Researcher: The target is nicotinamide-nucleotide adenylyltransferase from the Asgard group, with this sequence: MLCQMINYGIVSSEMMMRMRSVFVGRFQPIHKGHLYTVNQILEKDEELVIAIGSAQHSHTPNNPFSGGERVMQIKRALLDEKLPMDTIDVIPVPDINIHPLWIAHLSSLVPYFEKVYSHNPLVRRLVRDADITVGQTELLDRSEYSGKHIRRLIRQENPEWKSLVPEGVIAIIEEHNMDERIRQIGEVTLKK

The starting binder is a 63-residue minibinder: DEDIDTDKTLEEVLKKVDEYKNDPKYNIYIFFEEDEDGKEMMLVFILDADDDDGSGFIFLVEI

Modeller: Every structure and every change in binding described here is computed, not measured.

Researcher: Tighter or looser binding after E2Q/Y29W/D50Q/G54Y?

Modeller: Looser, by prediction. This removes two loop acids, enlarges a first-strand aromatic and puts a ring on a flexible loop glycine. Neither design settles into a reliable position on the target, so contacts can't explain the drop. The starting binder remains our template, the best design so far.

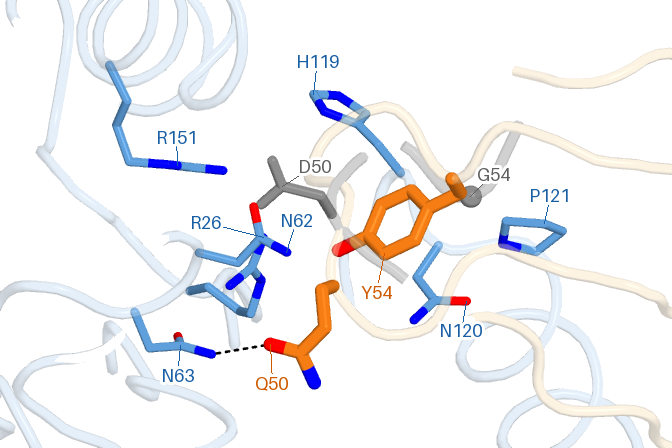
D50Q and G54Y near target R26, N62 and R151, with old side chains gray, new ones orange and target residues blue. Only one of the repeated predictions is pictured each time, with dashes for its possible hydrogen bonds; the text goes by what most predictions agree on, which may be fewer bonds.

Researcher: Does F31H help or hurt?

Modeller: It is predicted to hurt. A hydrophobic ring on the first strand becomes smaller and more polar, but with placement still uncertain, I can't point to a lost contact.

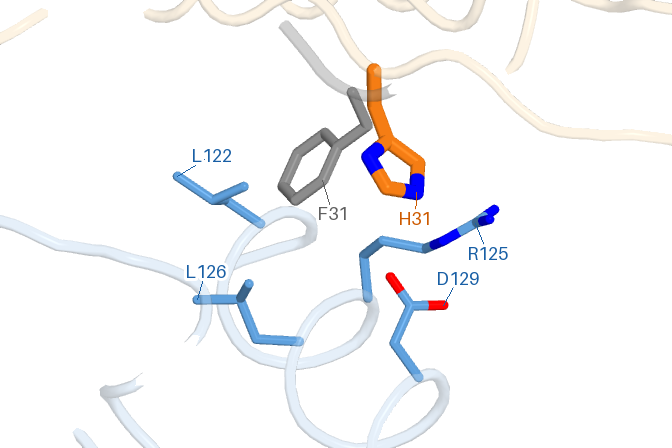
F31H with target L122, R125, L126 and D129.

Researcher: How would binding shift if the binder took on D52H?

Modeller: It would likely weaken. The loop between the second and third strands loses a negative charge, though neither design docks clearly enough to show why that might matter.

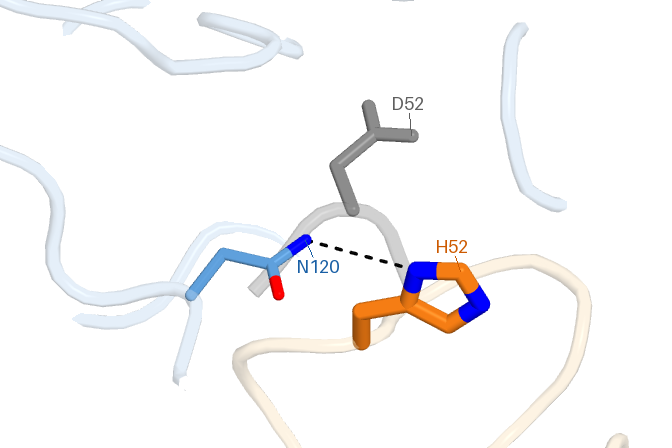
D52H near target N120, with the old binder laid onto the new pose.

Researcher: Could D1F/F31H/D48G/D51A give the binder a tighter hold?

Modeller: No, a looser hold is expected. It repeats F31H and strips acids from the N-terminus, the second strand and the following loop. Docking stays unresolved, and I can't separate the four effects.

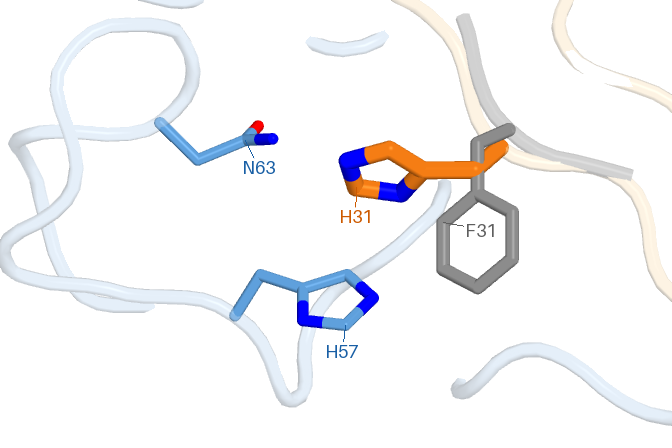
F31H near target H57 and N63, with the old binder laid onto the new pose.

Researcher: Say we engineered in I58L. Gain, loss, or no real change?

Modeller: No real change is predicted. This third-strand swap preserves size and hydrophobicity, and the binder still has no definite placement. The template stays.

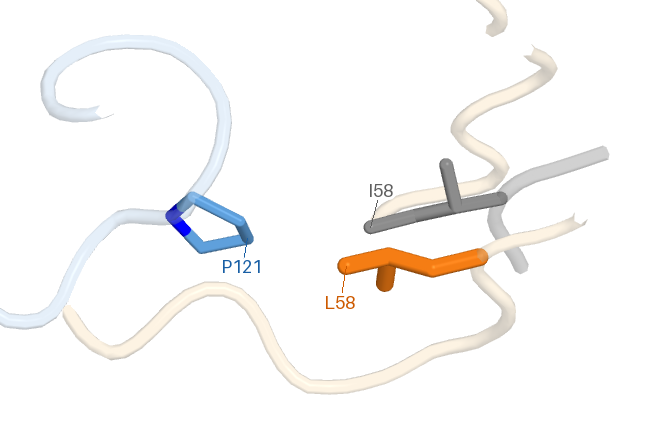
I58L beside target P121.

Researcher: Tell me whether S55D affects binding.

Modeller: It seems to: predicted binding improves, and the binder now takes up a defined position. Its new loop residue D55 makes no lasting contact, so contacts don't explain the gain directly. Extra negative charge may suit a site rich in arginine and lysine. S55D enters the template.

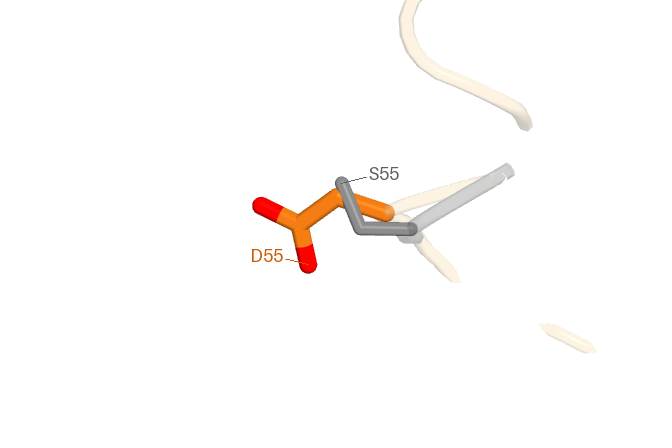
S55D, with no target residue close enough to be drawn.

Researcher: Is binding tighter or looser with F31Y/F45Y/D48A/D50A?

Modeller: Far looser, as modelled. In the template, the binder's strand residue F31 rests on target L122 and L126, and F45 on P121 and R125. Binder D48 forms a salt bridge with target K148, and D50 with R26 and R151. The mutant loses its defined placement. Adding hydroxyls to packed rings and deleting paired charges could each contribute.

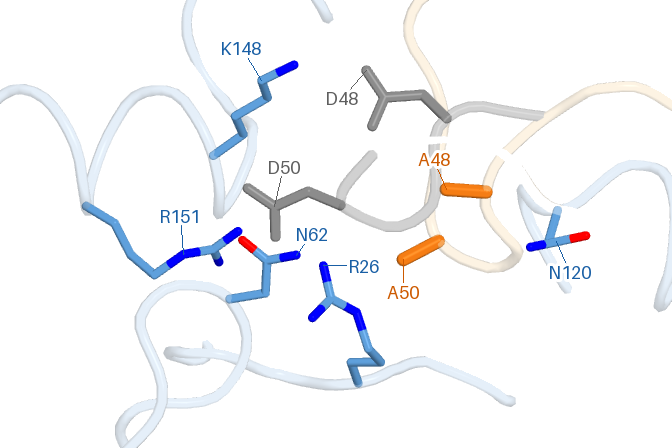
D50A and D48A with target R26, K148 and R151, the mutant laid onto the template's pose.

Researcher: Does L47K help or hurt?

Modeller: It hurts badly in the prediction. Binder L47, on the second strand, lies against P121 in a target helix, and with lysine no dependable complex emerges. A positive charge probably suits neither that nonpolar ring nor the basic surface around it.

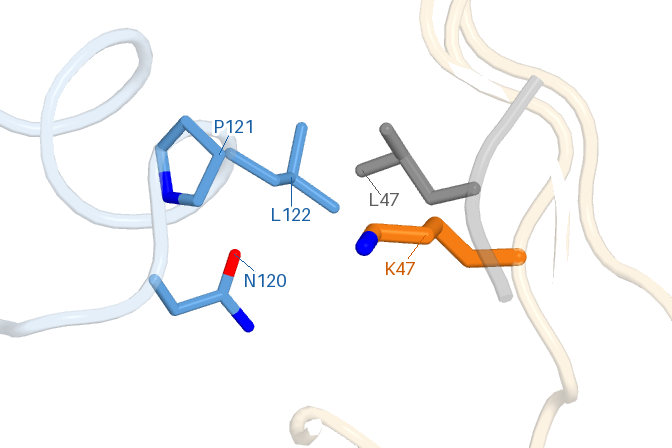
L47K with target N120, P121 and L122.

Researcher: How would binding shift with D52Q?

Modeller: It would likely weaken a great deal. Binder D52 lies against R26 in a target loop and forms a salt bridge with it; the mutant's placement is uncertain. Glutamine can hydrogen bond but, like the earlier histidine, has no negative charge, suggesting that the charge matters.

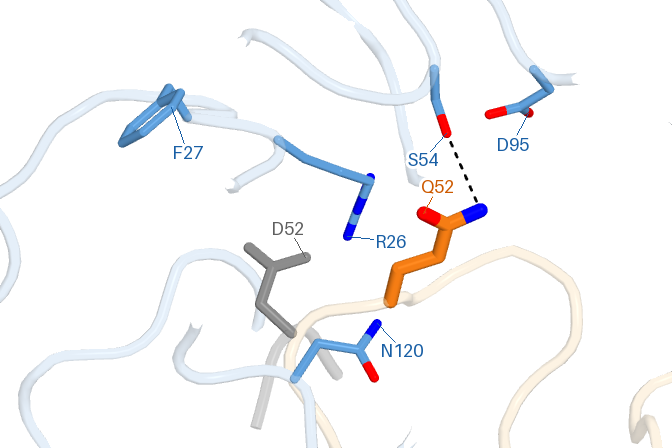
D52Q with target R26, F27 and N120.

Researcher: Could D50V tighten the hold?

Modeller: No, the predicted hold is looser. The binder's loop residue D50 pairs with target R26 and R151, hydrogen bonds to them through backbone atoms, and touches N62 and K148. Valine can't balance those charges, which may be why the docking becomes unreliable.

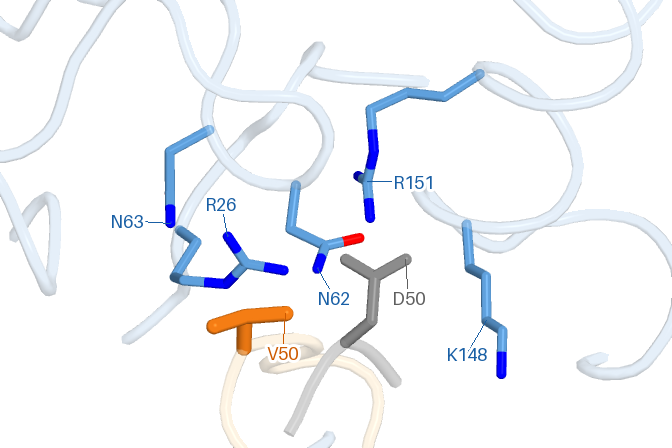
D50V with target R26, N62, K148 and R151.

Researcher: Say we built in E33S/F45A/D52M/D53S. Gain, loss, or no real change?

Modeller: A large predicted loss. The mutations remove the charges that link the binder's first-strand E33 to target R125, D52 to R26, and loop residue D53 to R142. They also delete the F45 ring from beside target P121 and R125. No clear pose remains, and no single mutation can take the blame.

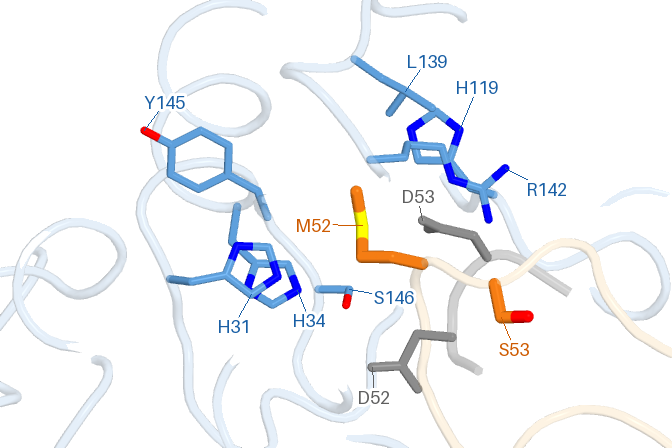
D52M and D53S with target H31, H119, R142 and Y145.

Researcher: Tell me whether F45P affects binding.

Modeller: It seems to: computed binding weakens sharply, and the placement becomes doubtful. Proline can't cover target P121 and R125 as phenylalanine does. It also lacks a backbone NH, so it may disrupt the binder's second strand.

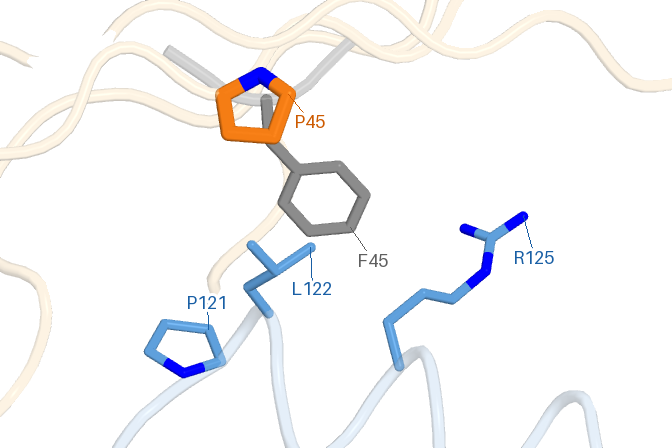
F45P with target P121, L122 and R125.

Researcher: Tighter or looser after D53Y?

Modeller: Tighter, by prediction. Binder D53 touched and paired with target R142. Tyrosine still lies against R142, but also reaches H119, L139 and S146 and hydrogen bonds to the backbone of Y145. That broader fit among the target's loops apparently outweighs losing the salt bridge and the backbone hydrogen bond between binder D50 and target R151. D53Y joins S55D in the template.

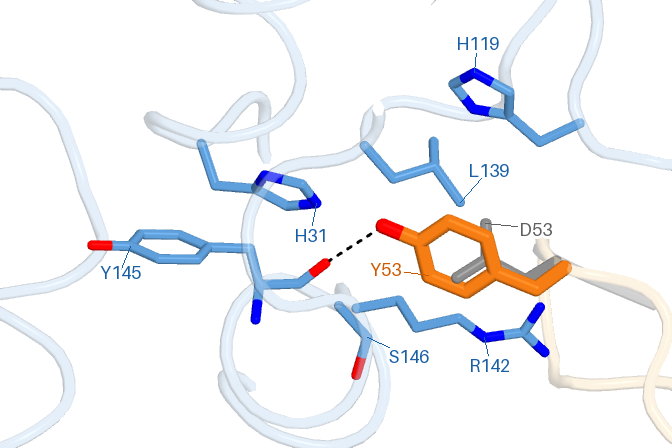
D53Y with target H119, L139, R142, Y145 and S146.

Researcher: Does F31Y/D50M/D52S/D55E help or hurt?

Modeller: It is expected to hurt greatly, leaving no trustworthy pose. Binder F31 gains a hydroxyl beside target L122 and L126, while D50 and D52 lose the charges that engage target R26 and, for D50, R151. Binder D55, which now pairs with target R142, grows longer. I suspect the lost acids, since replacing either alone was unfavorable, but the effects are mixed together.

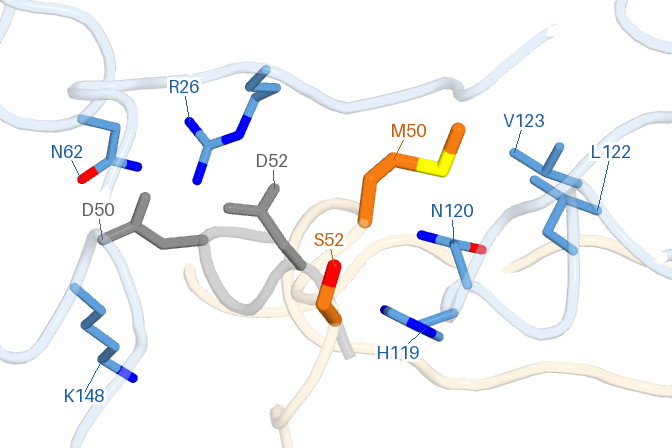
D50M and D52S with target R26, N62 and K148, the mutant laid onto the template's pose.

Researcher: How would binding shift if the binder took on K8Y/K25D/Y29S/F31I?

Modeller: It would probably strengthen. Binder loop positions 8 and 25 have no persistent target contact before or after. On the first strand, Y29 touched target H99 and L122, whereas serine keeps only L122. F31 rested on target L122 and L126, whereas isoleucine just grazes them and R125.

Elsewhere, binder D1 gains a salt bridge to target R128, and D50 regains its contact with K148 and its backbone hydrogen bond to R151. Smaller strand residues may let the binder settle differently, and losing two lysines may suit the basic site. Neither idea is isolated, and all four mutations enter the template.

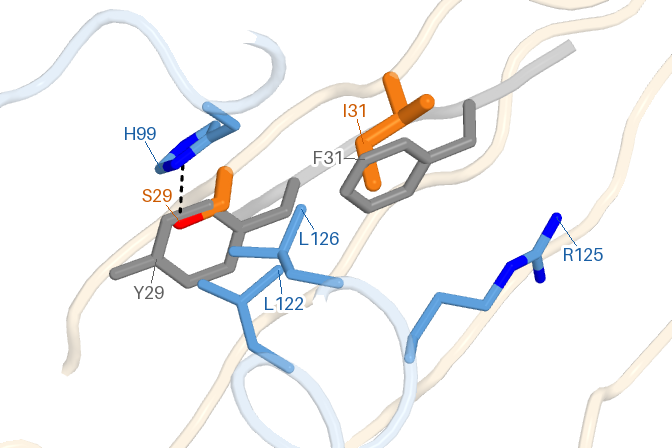
Y29S and F31I with target H99, L122, R125 and L126.

Researcher: Could D51S give a tighter hold?

Modeller: Yes, a tighter hold is predicted. The binder's loop residue D51 only brushed target R26 and K148, and serine brushes R26 alone. Next door, binder D52 gains hydrogen bonds to target H31 and the backbone of G147, although D50 again loses its backbone bond to R151. Removing a poorly engaged acid may let its neighbor sit better. D51S is carried forward.

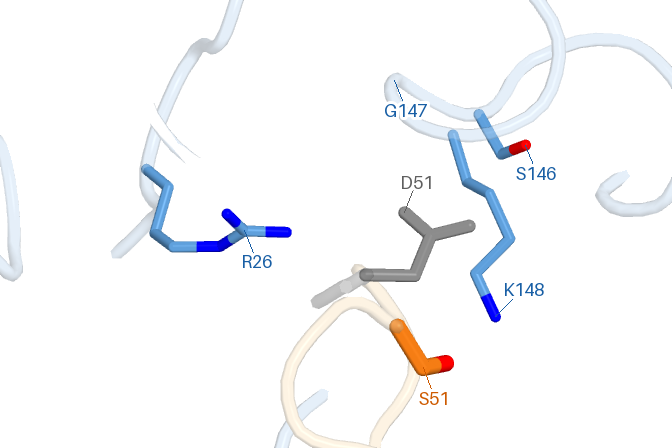
D51S with target R26, S146, G147 and K148.

Researcher: Say we introduced L43E/L47G/Y53W/D55G. Gain, loss, or no real change?

Modeller: A large loss, as computed, with the docking left uncertain. The second strand gives up the leucines that lie against target R125 and P121. Tryptophan is bulkier than binder Y53 and lacks its hydroxyl, while glycine removes the D55 salt bridge to target R142. Any of these could contribute.

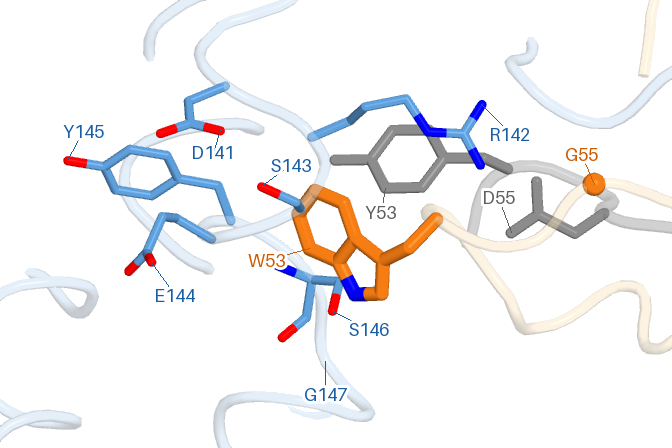
Y53W and D55G with target R142, Y145 and S146, the mutant laid onto the template's pose.

Researcher: Tell me whether I31P/E33D/D52N/Y53H affects binding.

Modeller: It seems to: predicted binding weakens greatly, and no reliable pose is found. Proline may distort the first strand, and shortening binder E33 may pull its charge away from target R125. Asparagine neutralizes binder D52 beside target R26, and histidine may not reach the target's Y145 backbone as tyrosine does. Their separate effects are unknown.

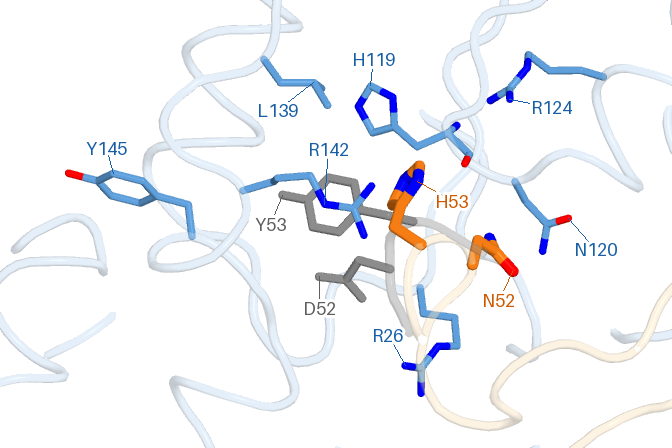
Y53H and D52N with target R26, H119, R142 and Y145, the mutant laid onto the template's pose.

Researcher: Which design is best overall?

Modeller: The template carrying K8Y/K25D/Y29S/F31I/D51S/D53Y/S55D. It has a confidently modelled interface and is predicted to bind far better than the starting binder. Its sequence is: DEDIDTDYTLEEVLKKVDEYKNDPDYNISIIFEEDEDGKEMMLVFILDADSDYGDGFIFLVEI

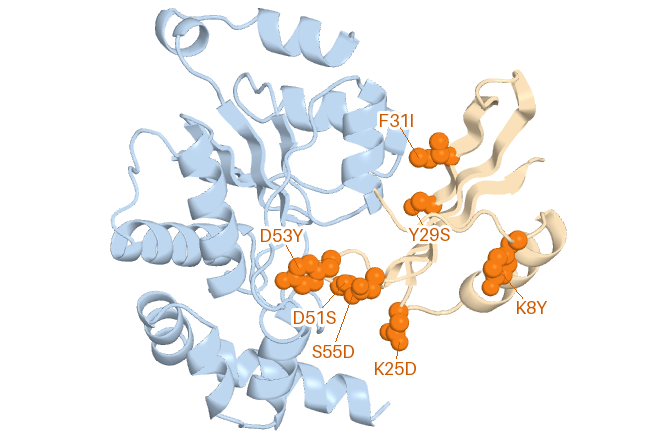
The final complex, with the target pale blue, the binder pale orange and side chains that differ from the start as orange spheres.

Researcher: What does this target want from a binder?

Modeller: The predictions favor well-placed acids around a hydrophobic patch. Binder D50 and D52 have the clearest support among the acids, pairing with target R26 and, for D50, R151. Binder D48 pairs with target K148, D55 with R142, E2 with R124 and R128, and E33 with R125, although E33 also sits near the like-charged target D129.

On the strands, they favor nonpolar side chains against the target helix bearing P121, L122 and R125, especially binder F45 and L47, flanked by L43 and I58. Positions 29 and 31 need not be aromatic, at least in the combination tried.

Not every acid earns its place: the predictions prefer serine at binder position 51, and tyrosine at 53, reaching target H119, L139, R142 and the Y145 backbone. They argue against neutralizing binder D50 or D52, putting a positive charge at 47, or introducing proline into the contacting strands.